A binder to this site on UPF0235 protein EC580_02265, from Acidithiobacillus sulfuriphilus, had to cover helices and a strand where nonpolar side chains lie among charges of both signs. Burying the first without stranding the second was the chemical problem. All structures and binding effects here were computed by a model, and none was measured.

Target sequence: MNMGCLESRGEDLLLHIHVQPGAKSSAVVGRHGNAVKIRLRARPVEGAANAALCAFLCDRLGLSRRQVELLRGDSARDKVIAIHAPGSAARALLQEWTQDSSPATETP

Starting nanobody (VHH): QVQLVESGGGLVQPGRSLRLSCAASGYTISSKLVAWYRQAPGKQRELVASISSKGIAAYADSVKGRFTISRDNGKNTVYLQMNSLKPEDTAVYYCNVFNRRYWGQGTQVTVSS

Predicted structure:
């Protein structure tokens, strides 16, 4: 398990996220130090980014709202999310998000 | 100009098969994990299967043993072979890669007696 971005805690995973709010559209950017950088389309009001992040994660990982919990970083860009009991497909996606993304920058 | 286009959906009876295609244009998907999702009306989008750049597949429990994801990098295409279809598989199916911002139109799969 990568101790920086993605930590195991029993059946749960802890995901460290660096949020960049105010984007035109939401996307996973890739590894950013010891976190995954996520650009979020959210209004610049307190709480909107947290709600948008949780909704985005549910949508991209195929998780229910009960499976995604913000543990730390309510008012910070650096956040910790608990992902409860993700299945194998979601785990594979999370591993992809936390890998070094250098080769992905080359396009034809 | 970068596009991922889903195709191969249709109306079929339970127990039948369909093969979906996810064709990319405007960039090469061989270095990317590609995932198939589905969304039924009024429900959350569900992750169905993924295939890594090295060909390692993972599946949701609800489809394991029935669906097979594969890739043909020479055709810049990822496939989802769906066998033993059930009414519960009815949904719009989408493919995507992790760093793409937008969803395509998807392809409708309807399993109905």
């Amino acid at each position: 398990m990568n101790m920086g971005c993605l930590e195991s805690r029993g059946e749960d995973l802890l995901l460290h996220i660096h949020v960049q709010p105010g984007a035109k559209s939401s996307a996973v950017v890739g590894r950013h130090g010891n976190a995954v950088k996520i650009r979020l389309r959210a209004r610049p009001v307190e709480g909107a980014a947290n709600a948008a992040l949780c909704a985005f994660l549910c949508d991209r990982l195929g998780l229910s709202r009960r499976q995604v919990e913000l543990l730390r970083g309510d008012s910070a860009r650096d956040k910790v999310i608990a992902i409860h009991a993700p299945g194998s497909a979601a785990r594979a996606l999370l591993q992809e998000w936390t890998q070094d993304s250098s080769p992905a920058t080359e396009t034809p | 100009q970068v596009q991922l286009v889903e195709s191969g959906g249709g109306l079929v009876q339970p127990g039948r098969s369909l093969r979906l295609s996810c064709a990319a244009s405007g960039y090469t998907i061989s270095s990317k994990l590609v995932a198939w999702y589905r969304q039924a009306p009024g429900k959350q989008r569900e992750l169905v299967a993924s295939i890594s750049s090295k060909g390692i597949a993972a599946y949701a429990d609800s489809v394991k043993g029935r669906f097979t994801i594969s890739r043909d990098n020479g055709k810049n295409t990822v496939y989802l072979q769906m066998n033993s279809l059930k009414p519960e598989d009815t949904a719009v199916y989408y493919c995507n890669v992790f760093n793409r911002r937008y969803w395509g139109q998807g392809t409708q799969v309807t399993v109905s007696s």

Numbering is sequential along each chain, not by an antibody scheme. Each trial modified the reference, meaning the best design so far. Substitutions always refer to the binder.

## Trial 1

S52->T added a methyl group to a CDR2 serine with no stable target contact. The variant underperformed in silico. Threonine made no stable contact either, so the interface offered no explanation. The starting design remained the reference.

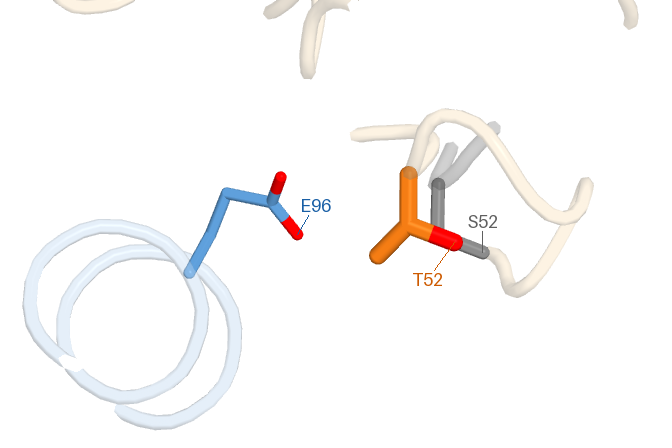
S52->T near target E96, with the old side chain gray, the new one orange and target residues blue. In every panel, a dashed line is a polar contact in that particular model; a bond that most other predictions lack is treated as absent in the text.

## Trial 2

In T28->L/K32->W/V97->Y, T28 had no lasting contact, while K32 grazed target E96 and V97 grazed target R60. The combination was predicted to diminish binding sharply and was discarded. No reliable binding geometry emerged. The added bulk may have been hard to accommodate, but no single substitution could be blamed.

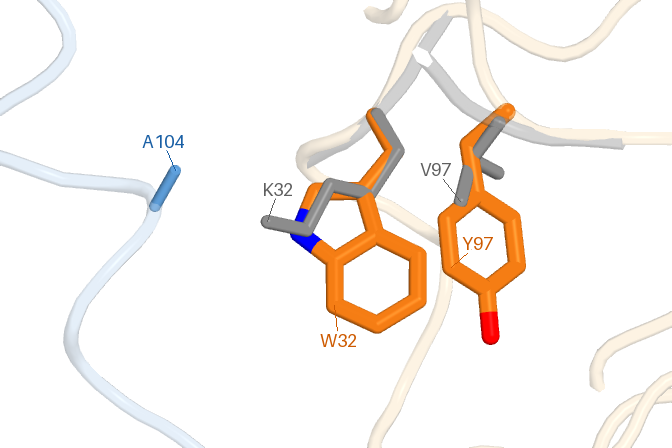
K32->W and V97->Y near target A104, with the variant laid onto the earlier pose.

## Trial 3

S31->R/L33->H/A58->S replaced a serine that brushed target E96, a leucine resting against target A92, L93 and E96, and an alanine against target S88 and A89. This variant underperformed badly in silico and was dropped. The model could not place it with confidence, perhaps because two nonpolar contact residues had become polar together.

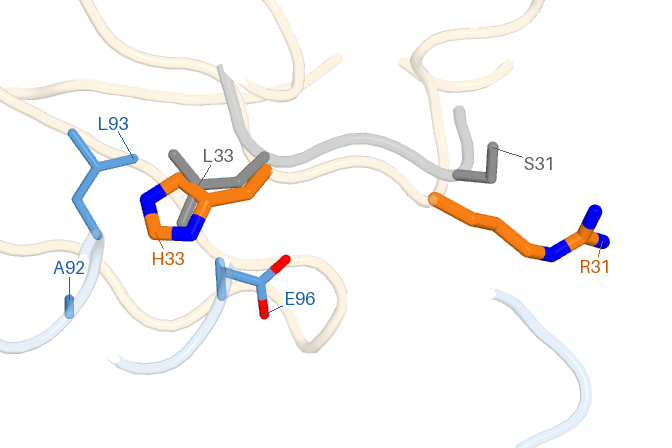
L33->H and S31->R with target A92, L93 and E96.

## Trial 4

Y27->F removed the hydroxyl from a CDR1 tyrosine lying against target T107. Predicted binding was essentially unchanged, and the reference stood. Phenylalanine held no steady contact, suggesting that the T107 contact contributed little.

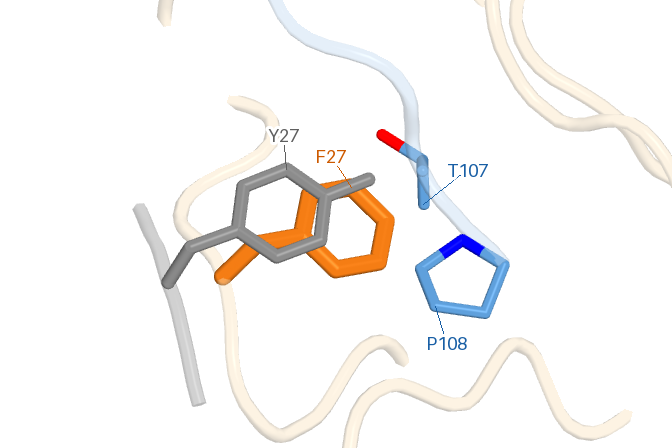
Y27->F with target T107 and P108.

## Trial 5

K32->R/S50->V altered two marginal contacts, K32 with target E96 and S50 with target A89 and A92. The pair outperformed the reference in silico and replaced it. R32 only skimmed target T105, but V50 packed against target A89 and L93. This nonpolar packing plausibly helped, although neither substitution was tested alone. The gain came although binder L47 lost target A90, and binder F98 and R100 lost backbone hydrogen bonds to target R60.

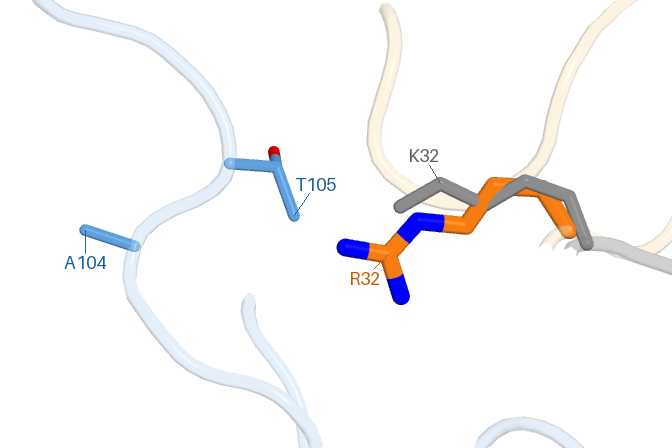
K32->R with target A104 and T105.

## Trial 6

R100->P replaced a CDR3 arginine that hydrogen-bonded to the backbone of target T105 and both packed and formed a salt bridge with target E106. It was predicted to diminish binding and was not retained. Proline merely brushed target V28. Binder L33 gained contact with target A92, but binder Y59 lost a backbone hydrogen bond to target S88. In this loop, the lost polar interactions apparently went uncompensated.

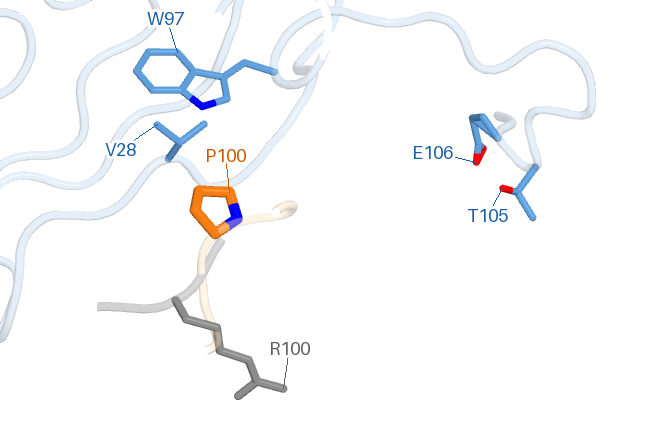
R100->P with target V28, W97, T105 and E106.

## Trial 7

F98->P/N99->I/R100->P rewrote three consecutive CDR3 residues. F98 had packed against target V28, E96 and W97, N99 had a backbone hydrogen bond to target T105, and R100 engaged target T105 and E106. The variant outperformed the reference by a wide margin in silico, and all three substitutions were carried forward.

I99 now lay against target V28 and W97, with P98 making only light contacts and P100 no stable ones. Binder R32 gained a salt bridge to target E96, and binder L33 and R101 gained packing against target A92 and A27, respectively. The prolines may have shaped the loop to present isoleucine to the hydrophobic patch. Since R100->P alone had been unfavorable, its effect seemed to depend on its neighbors.

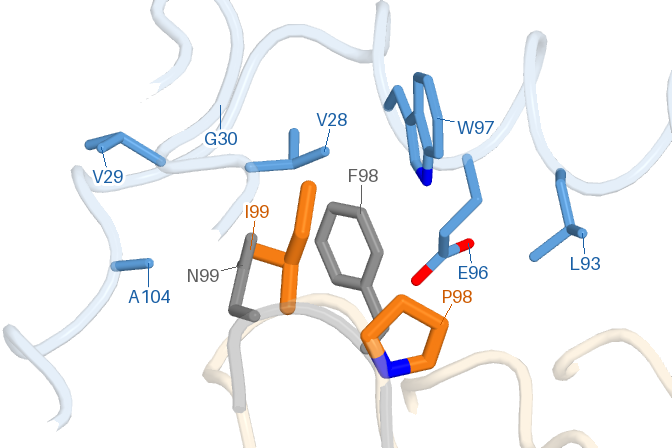
N99->I and F98->P with target residues including V28, L93, E96 and W97.

## Trial 8

I99->P exchanged the isoleucine on target V28 and W97 for a third consecutive proline. A large drop in binding was predicted, so I99 stayed. P99 made no stable contact and the pose shifted, costing binder L33 its backbone hydrogen bond to target E96 and binder R101 its contact with target A27. Lost packing and an overconstrained backbone could both have contributed.

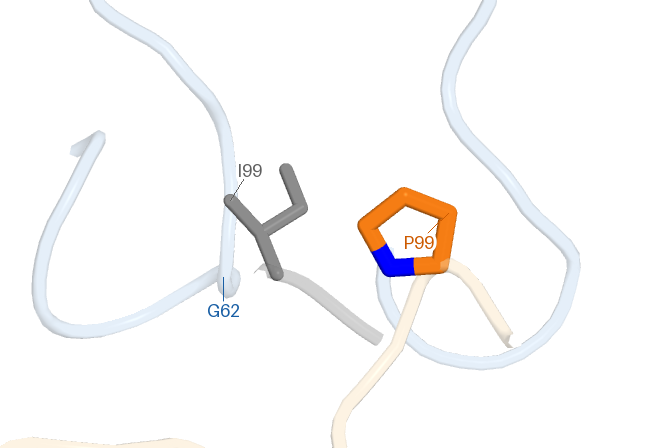
I99->P near target G62, with the old binder laid onto the new pose.

## Trial 9

R101->D reversed the charge of a CDR3 residue packed against target A27. The substitution was predicted to boost binding and entered the reference. Aspartate kept the A27 contact and added a salt bridge to target R60. An acid probably suited this basic neighborhood better than another arginine did.

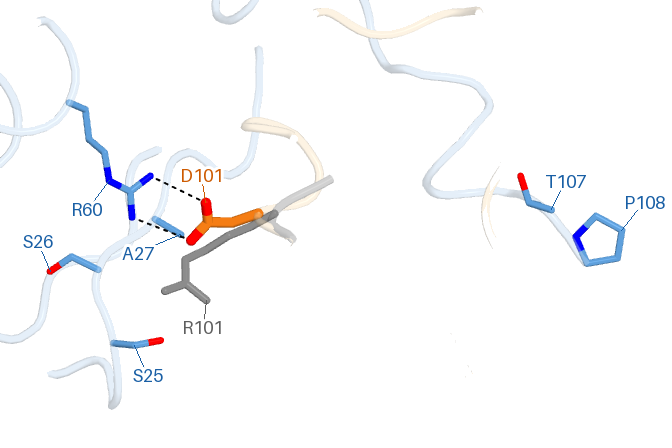
R101->D with target residues including A27 and R60.

## Trial 10

I99->V/D101->F shortened the side chain on target V28 and W97 and replaced the aspartate that contacted target A27 and R60. The variant underperformed in silico and was set aside. V99 kept both partners and F101 packed against A27 and R60, but the salt bridge was gone, as was the contact of binder W103 with R60. Packing apparently could not replace charge pairing, though the smaller valine may also have mattered.

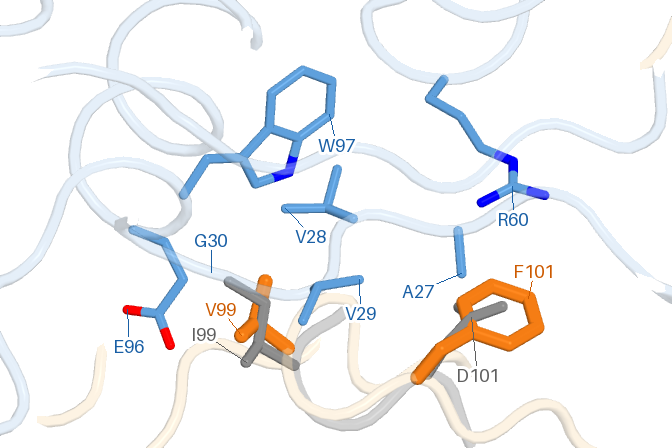
I99->V and D101->F with target residues including A27, V28, R60 and W97.

## Trial 11

Y59->H changed a CDR2 tyrosine in light contact with target S88 and A89. The variant was on a par with the reference in silico and was not adopted. Histidine only grazed S88, consistent with a peripheral position.

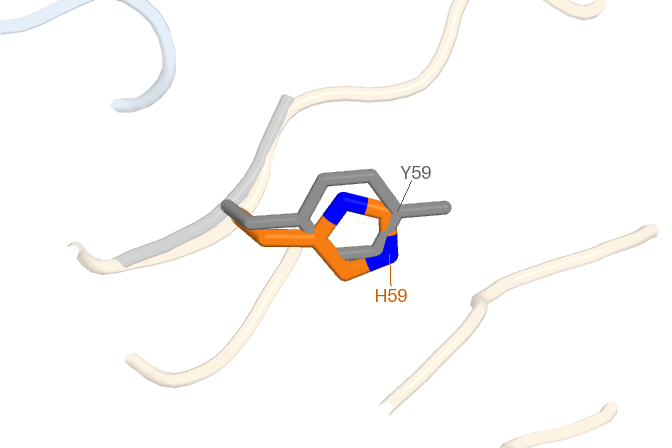
Y59->H, with no target residue close enough to be drawn.

## Trial 12

L33->I/Y59->F involved the leucine that packed against target A92, L93 and E96, with a backbone hydrogen bond to E96, and the tyrosine skimming target S88 and A89. Predicted binding barely moved, and the reference was kept. Both new residues reproduced the old contacts, which probably explained the tolerance.

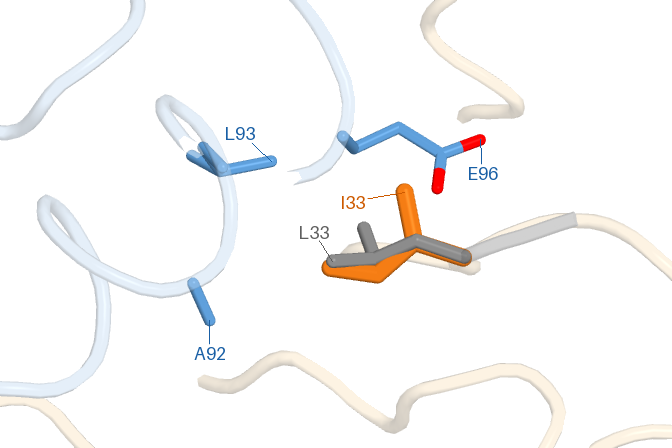
L33->I with target A92, L93 and E96.

## Trial 13

Before R32->K/V50->I/P100->N, R32 paired with target E96, V50 sat against target A89 and L93, and P100 brushed target A104. The set was predicted to diminish binding greatly and was rejected. K32 lost the salt bridge despite keeping the charge, and N100 only grazed target V28. I50 moved onto target A92, which binder L33 no longer contacted. Crowding at the helix was one possible cause, inseparable from the other changes.

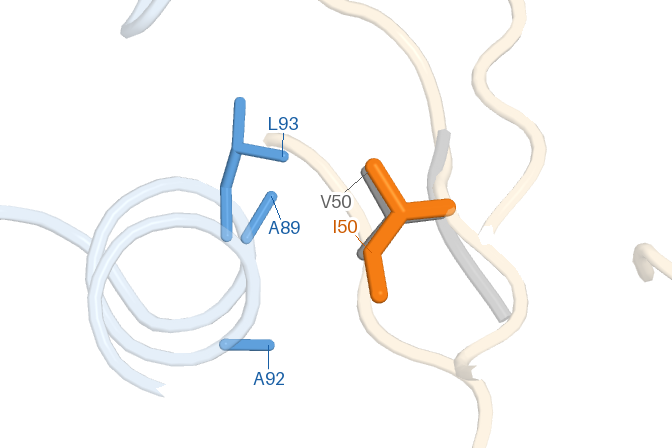
V50->I with target A89, A92 and L93.

## Trial 14

Y59->R/P98->L/I99->V altered a light contact with target S88 and A89, the proline on target L93, and the isoleucine on target V28 and W97. In silico, the variant strongly underperformed the reference, which was retained. R59 had no stable partner. L98 spread across target L93, E96 and W97, while V99 only skimmed target V28 and V29. Wider contact at position 98 may have come at the expense of loop shape and packing at 99.

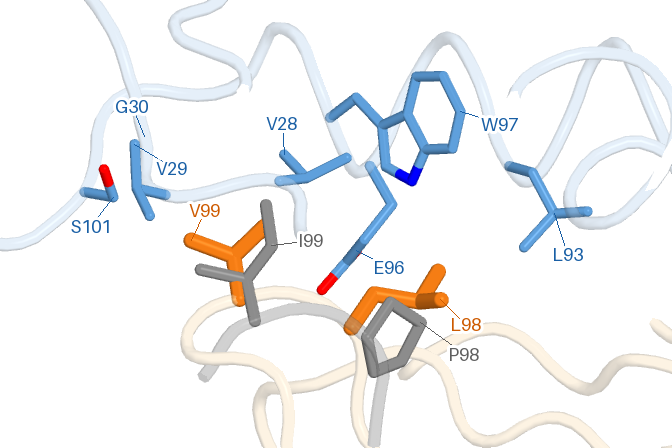
I99->V and P98->L with target residues including V28, V29, L93, E96 and W97.

## Trial 15

I99->N restored the original asparagine in place of the isoleucine on target V28 and W97. The reversion was predicted to diminish binding and was not kept. N99 packed against target E96 and hydrogen-bonded to target S101 and the backbone of target E96 and Q99. Binder R32 gained a hydrogen bond to the backbone of target D100, while binder L47 lost target L61. This isolated change supported a role for isoleucine, whose nonpolar packing seemed worth more than the new hydrogen bonds.

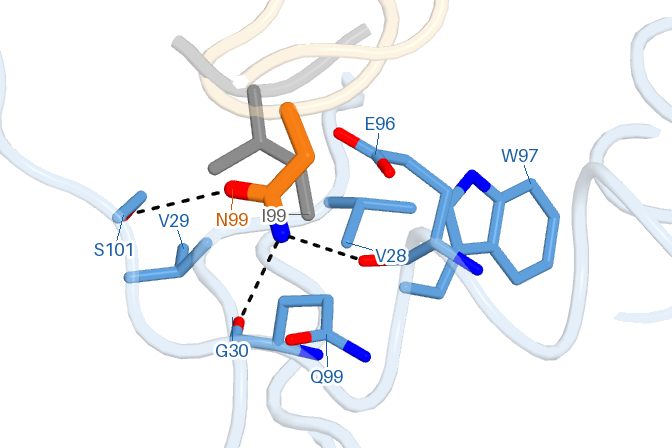
I99->N with target residues including V28, E96, W97, Q99 and S101.

## Trial 16

Y27->K/V50->R placed positive charges where Y27 had rested against target A104 and V50 against target A89 and L93. The variant underperformed severely in silico and was discarded. K27 had no stable contact, and R50 lay against target A92. Binder R32 and L33 lost their polar links to target E96, and L33 also lost A92, although binder Y59 regained its backbone hydrogen bond to target S88. As with I50, a larger residue may have crowded L33, but K27 could have contributed.

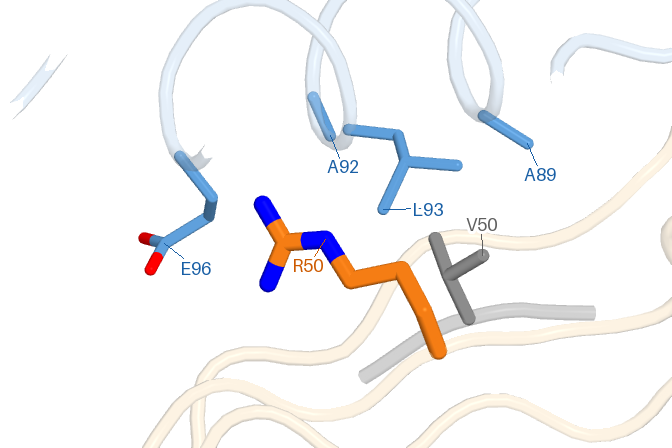
V50->R with target A89, A92, L93 and E96.

## The resulting design

The best design came from trial 9 and carried K32->R/S50->V/F98->P/N99->I/R100->P/R101->D. It far outperformed the start in silico, with a confidently predicted interface.

Final sequence: QVQLVESGGGLVQPGRSLRLSCAASGYTISSRLVAWYRQAPGKQRELVAVISSKGIAAYADSVKGRFTISRDNGKNTVYLQMNSLKPEDTAVYYCNVPIPDYWGQGTQVTVSS

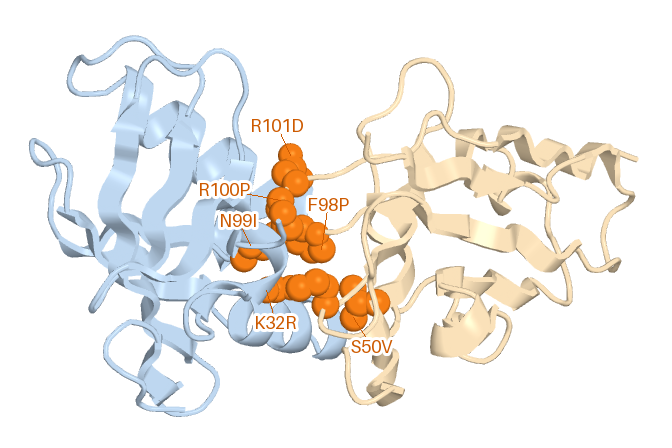
The final complex, with the target pale blue, the binder pale orange and side chains that differ from the start as orange spheres.

The predictions favored nonpolar packing flanked by matched charges. Target A89, A92 and L93 were best served by leucine or isoleucine at binder position 33 and compact valine at 50, alongside binder L47 and A58. Target V28 and W97 favored isoleucine at binder position 99, in a loop with prolines at 98 and 100. Salt bridges joined binder R32 to target E96, binder D101 to target R60 and binder R45 to target D59. Binder Y37 and W103 also covered R60, though they and R45 were never varied.

Binder positions 27 and 59 tolerated aromatic replacements. The predictions argued against proline or asparagine at binder position 99 in the final loop and threonine at 52. Less certainly, because these changes came in combinations, they disfavored enlarging V50, making L33 polar and giving up the salt bridges of R32 or D101.